Side-chain edits in a minibinder against 5-formyltetrahydrofolate cyclo-ligase

The target was 5-formyltetrahydrofolate cyclo-ligase from Eubacteriales: MGISVTSKADLRKKVLELRKNLTEEETAGWDQAICQKIKNLGLEKQYGTIYCYISVRGETGTEALIRWYLEQGLKVAVPRVKGREMAFYYIDCFEDLEPGCFGIPEPKKSCMTAEETDAPVIVPGVAFSERFERTGYGAGYYDRFFEKEPQHRKIAICYDFQIAEAIAVDQYDVLMDQIITPGRELSRL

The starting design was a minibinder of 66 residues: SAEALLRKYGSGELAEKAIEKLRENADDPILAENFADALESLVEEDGMPADEAIRIIMNLLFPGWQ

Co-folded model of the target and the binder:
């Protein structure tokens, strides 16, 4: 269902409430569909590295996608935050992760920083729009990251109910290049 | 504890709001633990001003709190 435009805060509340009622059976099928659509993009034939978040409960799952890209020989980099900043670090396997400060697994300090400023990035969020607008949790890590490294291909993934017609954004908010859901593939590319 | 750290570091009104949210979610003790861990990491390890750290954590753990 589309969600009418309201403040970012109200939109987050509405979407997060809908996410609470999801079953593992529902999300497993949706995650698989999204994963297959992303694989069909052929990123491993176009790029040497993919940047991808480590999903936590309620987010579109990324574990299967990450494992598959590692099996294809693609480098995978995952985020770690420090202060206000976020950077991406290579992993070879999930054992390169450790518990992070927000309850999100993050790459160990020994992991090397990824410096490919044009790698495709799999982008999480709370809501996205048909105009490629994004709102996350309100901490601004992805917006600041893309302001500093604007050349990345920005591939958002989410469930269909997270798509609104429009989201009120300001000059610091970054648009996505693509949005992939179980039912849709939206692209500005 | 998360409440103790909030009283130690946070300004009164912000600390009280954060404590209110933790108490509203007291049935999830992992949430309070993550809050405390995040607050110590941002303030003590990274040197972030405490109220800034608290707002970041509130946005991530209690989206829409404001």
């Amino acid at each position: 269902m589309g969600i009418s435009v309201t403040s970012k805060a109200d939109l987050r509340k509405k979407v997060l409430e809908l996410r609470k009622n999801l079953t593992e059976e529902e999300t497993a099928g949706w995650d698989q569909a999204i994963c297959q659509k992303i694989k069909n993009l052929g990123l491993e034939k176009q790029y040497g590295t993919i940047y991808c978040y480590i999903s936590v409960r309620g987010e579109t799952g990324t574990e299967a996608l990450i494992r598959w890209y590692l099996e294809q020989g693609l480098k995978v980099a995952v985020p770690r935050v420090k202060g206000r900043e976020m950077a991406f670090y290579y992993i070879d396997c999930f054992e390169d992760l450790e518990p992070g400060c927000f309850g999100i697994p993050e790459p160990k300090k020994s992991c090397m920083t990824a410096e490919e400023t044009d790698a495709p990035v799999i982008v999480p969020g709370v809501a996205f729009s048909e105009r490629f607008e994004r709102t996350g949790y309100g901490a601004g890590y992805y917006d600041r990251f893309f302001e500093k490294e604007p050349q990345h291909r920005k591939i958002a993934i989410c469930y269909d109910f997270q798509i609104a017609e429009a989201i009120a954004v300001d000059q610091y908010d970054v648009l996505m290049d693509q949005i992939i859901t179980p039912g849709r593939e939206l692209s500005r590319l | 504890s998360a409440e103790a750290l909030l009283r130690k570091y946070g300004s009164g009104e912000l600390a009280e709001k954060a404590i209110e949210k933790l108490r509203e979610n007291a049935d999830d003790p992992i949430l309070a633990e993550n809050f405390a861990d995040a607050l110590e990491s941002l303030v003590e390890e990274d040197g972030m001003p405490a109220d800034e750290a608290i707002r970041i954590i509130m946005n991530l753990l209690f989206p829409g709190w404001q």

The site centered on the target's F102, an aromatic loop residue. To one side lay K82, G83 and R84, a glycine between basic neighbors, and to the other lay Y137, G138, A139 and Y141. The binder met this surface with its third and fourth helices, gathering A38, L42, I56 and L60 around the target's F102, while its acidic D46 and E52 paired with the target's K82 and R84. Every structure and outcome described here was computed, and none was measured.

The first mutant carried M48Q and was disfavored by the calculation relative to the starting design. The binder's M48, in the loop between the third and fourth helices, had rested against the target's G83 and R84. With glutamine there, no reliable bound arrangement emerged. Glutamine is about as long as methionine but ends in a polar amide, which may have been costly to bury. Methionine was retained.

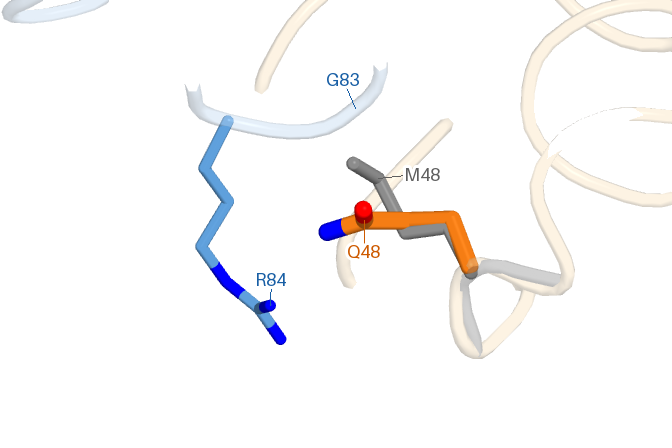
M48Q is laid onto the earlier design's pose near the target's G83 and R84, with the old side chain gray, the new one orange and target residues blue. These views use one predicted model apiece and draw its polar contacts as dashes; the discussion ignores those that don't recur across predictions.

A38S, in the third helix, was predicted to be tolerated, ranking about level with the start. Alanine had touched the target's C101 and F102. Serine stayed against F102 and formed a hydrogen bond to its backbone, but no longer met C101. The new bond may have done little more than repay the cost of taking a hydroxyl out of water. The starting design remained the best so far.

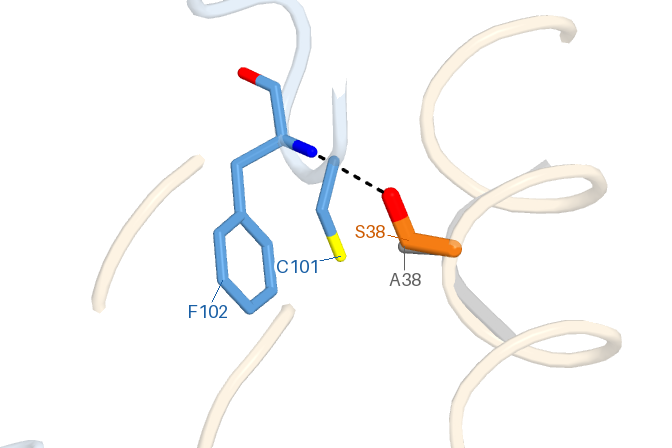
A38S is shown beside the target's C101 and F102.

With A38L at the same position, computed binding went down. Whereas alanine had fitted against the target's C101 and F102, the leucine mutant could not be placed with confidence. The helix probably ran too close to the target here to admit a larger side chain, and the edit was dropped.

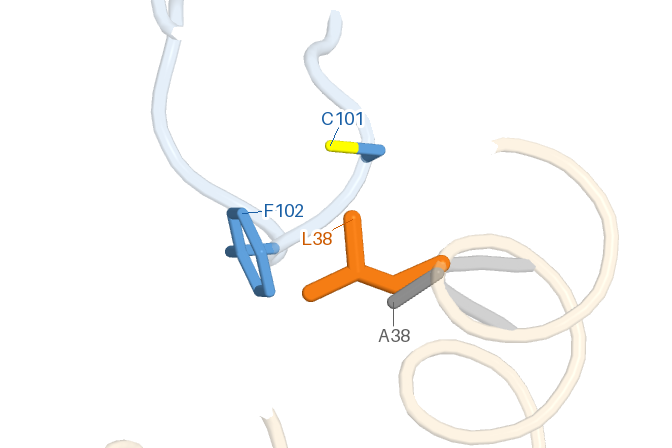
A38L is laid onto the earlier design's pose beside the target's C101 and F102.

The next mutant combined A38S with N59L, and the modelled interface improved. The binder's S38 again bonded to the backbone of the target's F102, and its L42 gained a contact with the target's C101. In the fourth helix, N59 had made a hydrogen bond to the backbone of the target's G138; leucine gave up that bond but still lay against the glycine. Glycine leaves its backbone open to close approach, and a nonpolar group may have covered it at less cost than an amide. Since A38S alone had changed little, N59L was the likelier source of the gain, although the two may have cooperated. Both edits were carried forward.

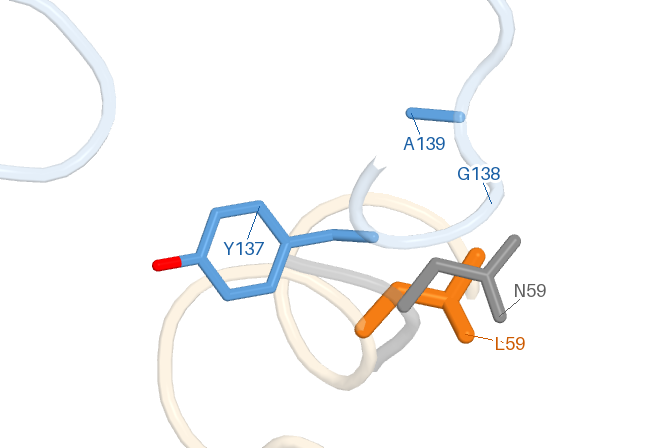
N59L is shown with the target's Y137, G138 and A139.

M48E, made on this new background, was predicted to be severely damaging. Methionine had covered the target's G83 and R84, and glutamate left no dependable model of the complex. An acid might seem a natural partner for R84, but this result, together with that for glutamine, suggested that nonpolar contact mattered more here than charge. The edit was not kept.

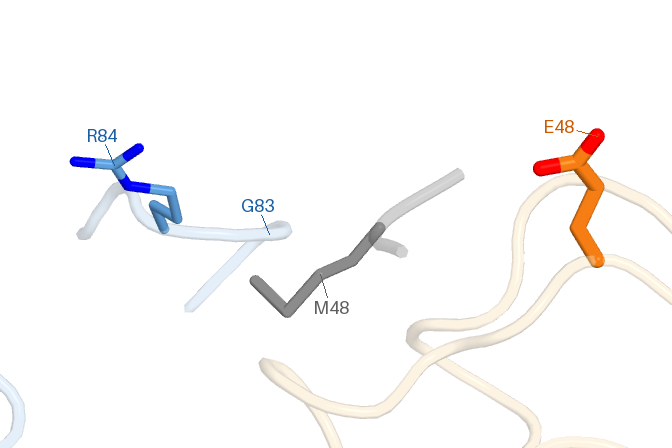
M48E is laid onto the earlier design's pose near the target's G83 and R84.

S38V and E52D were then made together, and computed binding fell steeply. Previously the binder's S38 had bonded to the backbone of the target's F102, and its E52, in the fourth helix, had formed a salt bridge with the target's R84. The double mutant had no well-defined position on the target. Valine is branched and lacks a hydroxyl, while aspartate has a shorter reach than glutamate, so either edit could have been responsible. Both were discarded.

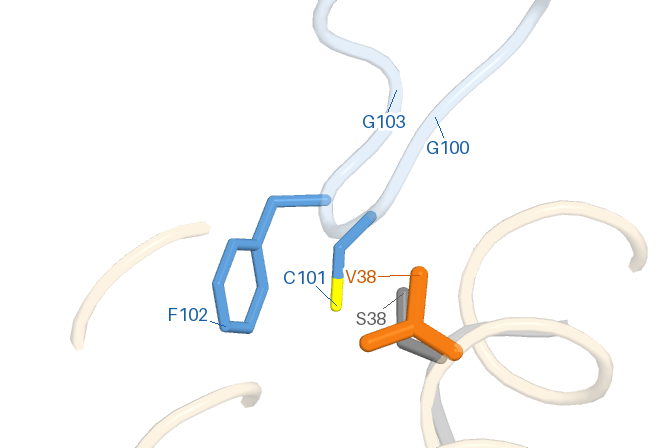
S38V is laid onto the earlier design's pose with the target's G100, C101, F102 and G103.

L60F, in the fourth helix, was predicted to boost binding. In the best design so far, leucine touched the target's F102 and Y137. Phenylalanine kept those partners and also reached A139 and Y141. Its broad ring plausibly filled the space among the target's aromatic side chains more completely, and F60 was carried forward.

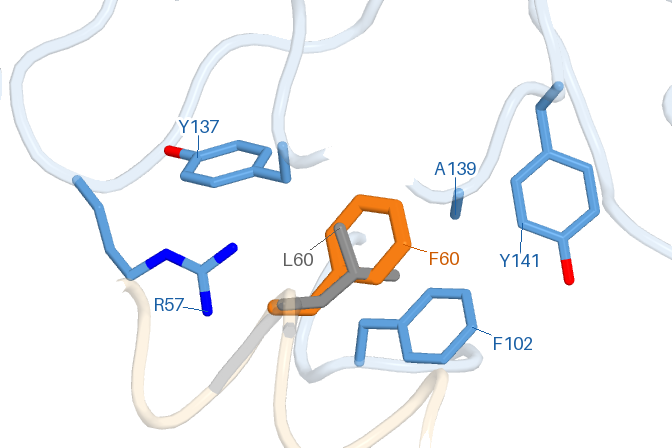
L60F is shown among the target's R57, F102, Y137, A139 and Y141.

The calculation strongly disfavored the neighboring edit L59R. Leucine had lain across the target's G138 and A139, whereas arginine only grazed Y137 and G138. The binder's F60 also lost the target's A139 and Y141 while picking up I104, and a salt bridge between the binder's E45 and the target's K109 disappeared. A long, charged side chain seemed ill suited to this uncharged stretch of loop, and leucine stayed.

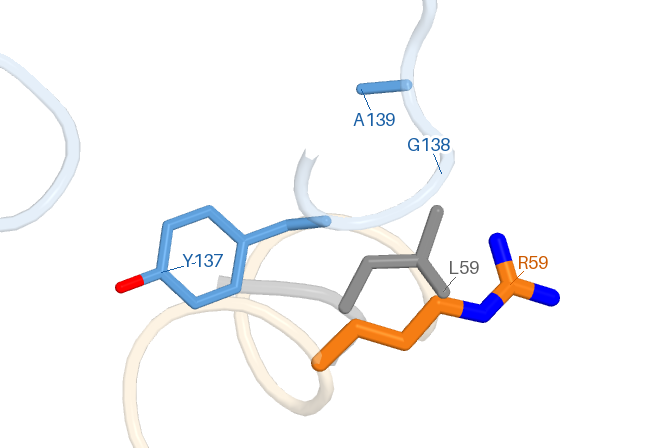
L59R is shown with the target's Y137, G138 and A139.

L61F, also in the fourth helix, left computed binding essentially unchanged. Leucine and phenylalanine each contacted the target's F102 alone. The larger ring found no new partner, which may explain why it brought no benefit, and the design kept L61.

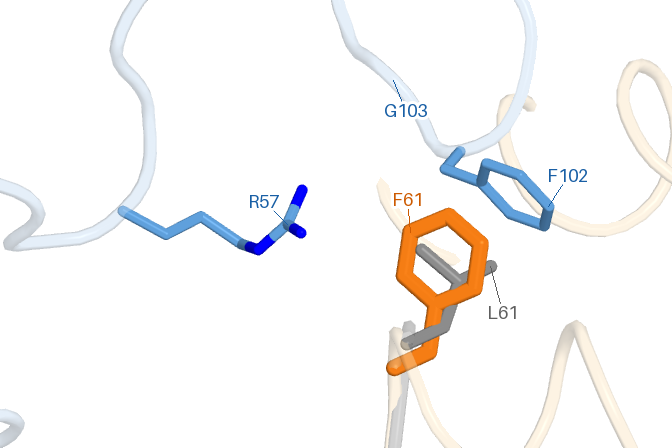
L61F is shown near the target's R57, F102 and G103.

With M48Y, the modelled interface deteriorated badly. Methionine had fitted over the target's G83 and R84, but no trustworthy placement was found for the tyrosine mutant. A rigid ring with a hydroxyl apparently served no better than the polar chains tried earlier, pointing to a need for a slender, flexible, nonpolar side chain. M48 was again retained.

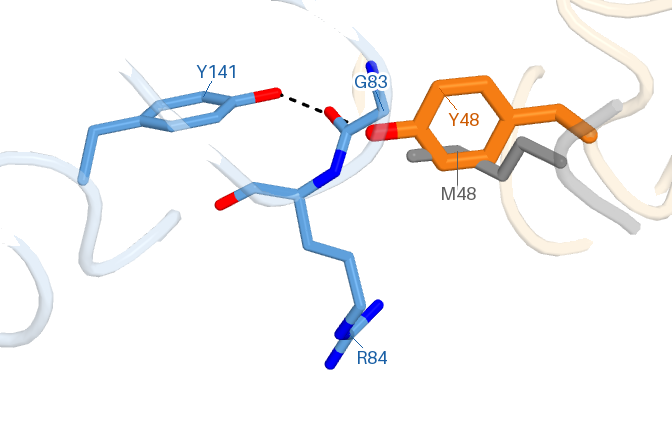
M48Y is shown with the target's G83, R84 and Y141.

S41R, in the third helix, was predicted to be advantageous. Serine had made no lasting contact with the target. Arginine reached across to form a salt bridge with the target's E106, donate a hydrogen bond to the backbone of V81 and lie against C101. It also came near the positive charge of the target's R80, but the new interactions appeared to outweigh any repulsion. This mutant became the best design so far.

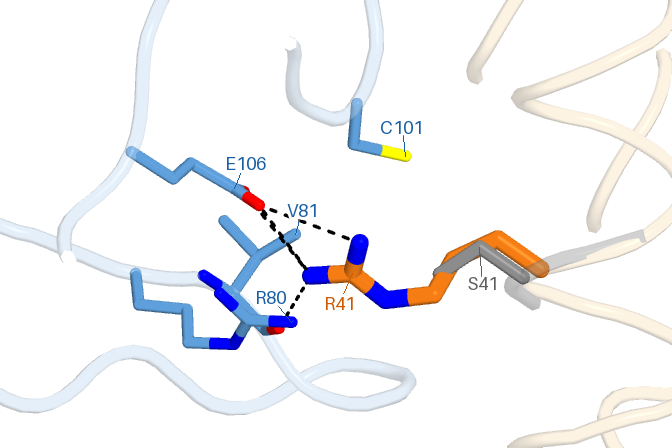
S41R is shown with the target's R80, V81, C101 and E106.

S38M was predicted to diminish binding greatly. Methionine touched the target's F102 but could not replace serine's hydrogen bond to its backbone. Elsewhere, the binder's N34, E45 and I57 parted from the target's G103, K109 and F102, respectively, although its I56 gained the target's A139. As with leucine at this position, extra bulk probably disturbed the seating of the helix. Serine was kept.

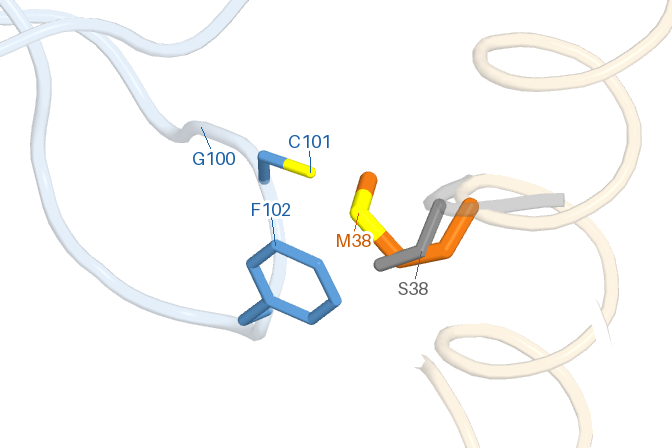
S38M is shown beside the target's G100, C101 and F102.

L59D sent computed binding down. In place of leucine's contacts with the target's G138 and A139, aspartate merely brushed Y137. Charges of both signs had now fared worse than leucine, consistent with a patch that preferred a nonpolar cover, and the edit was set aside.

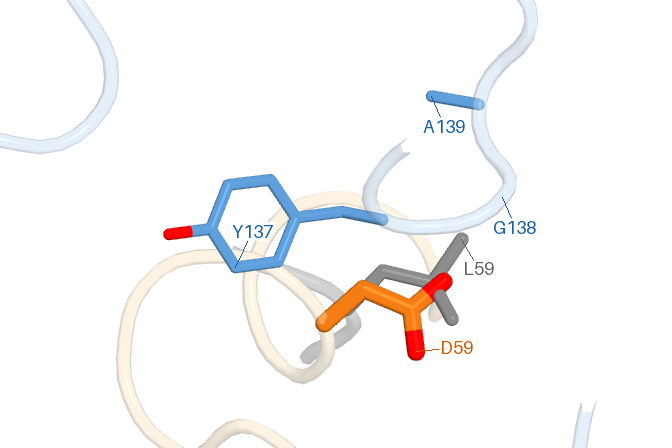
L59D is shown with the target's Y137, G138 and A139.

Pairing I56P with L59D was likewise disfavored by the calculation, relative to the best design so far. Proline maintained isoleucine's contact with the target's F102, and aspartate settled against Y137 instead of G138 and A139. The binder's M48 and E52 no longer pressed against the target's R84, and its F60 exchanged the target's A139 for I104. Proline lacks a backbone amide hydrogen and may have distorted the fourth helix, but L59D had been unfavorable alone, so no separate penalty could be assigned to I56P. Neither edit was adopted.

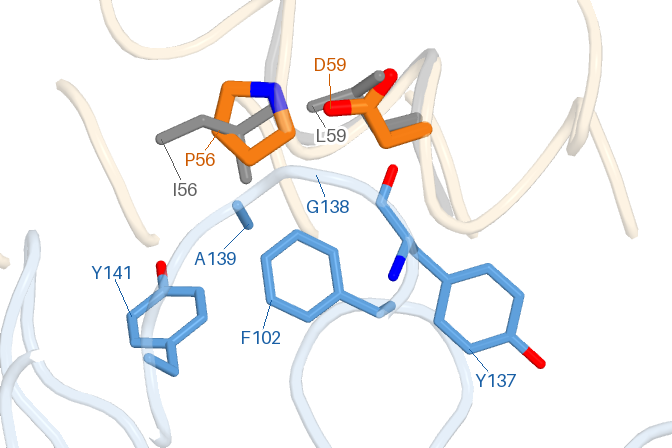
L59D and I56P are shown with the target's F102, Y137, G138, A139 and Y141.

R41F was predicted to be highly damaging. Arginine had engaged the target's V81, C101 and E106, whereas the phenylalanine mutant yielded no convincing complex. The ring could supply neither the salt bridge nor the hydrogen bond, and its bulk may have fitted poorly among charged neighbors. Arginine remained.

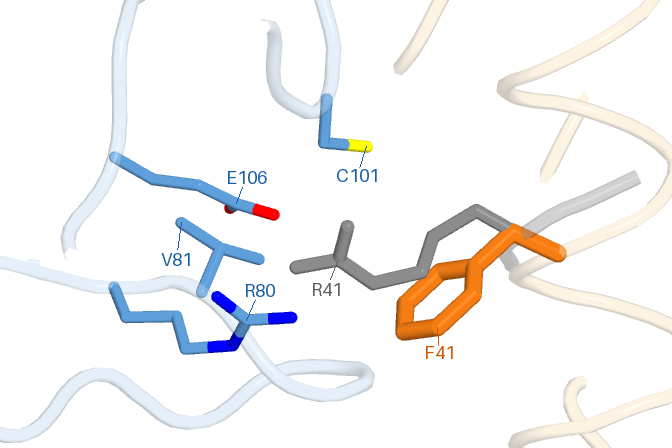
R41F is shown with the target's R80, V81, C101 and E106.

The best design overall carried A38S, S41R, N59L and L60F. Its predicted binding ranked far above that of the start, and its interface was modelled with confidence. Its sequence was: SAEALLRKYGSGELAEKAIEKLRENADDPILAENFADSLERLVEEDGMPADEAIRIIMLFLFPGWQ

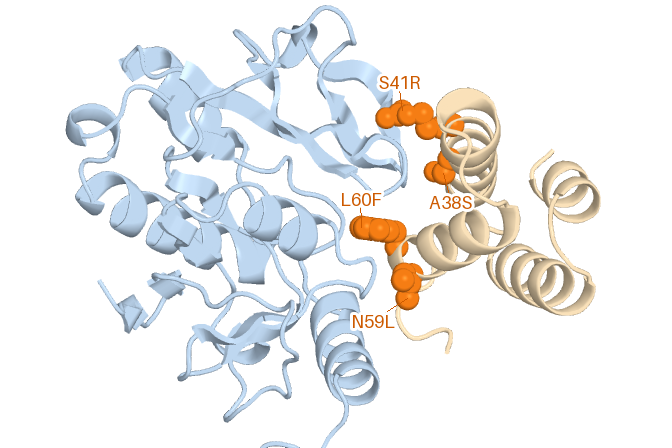
The whole final complex is shown with the target pale blue, the binder pale orange and the side chains that differ from the start as orange spheres.

Taken together, the predictions favored a binder that surrounded the target's F102 with nonpolar side chains, here L42, I56, I57, F60 and L61. An aromatic ring helped at binder position 60, where it also met the target's Y137, A139 and Y141, but added nothing evident at position 61. At position 59 the preference was for leucine over the target's G138 and A139, and at position 48 for methionine against the target's G83 and R84. Position 38 called for a small residue, with alanine and serine about equal when compared directly.

Around this core, the predictions favored arginine at binder position 41, long enough to reach the target's E106 and the backbone of V81. The binder's E45 and E52 paired with the target's K109 and R84, and its D46 bonded to the backbone of the target's G83, though none of these acids was tested alone. The changes to avoid, by the same calculations, were added bulk at position 38, phenylalanine at 41, a polar or bulky aromatic replacement at 48, and a charge of either sign at 59.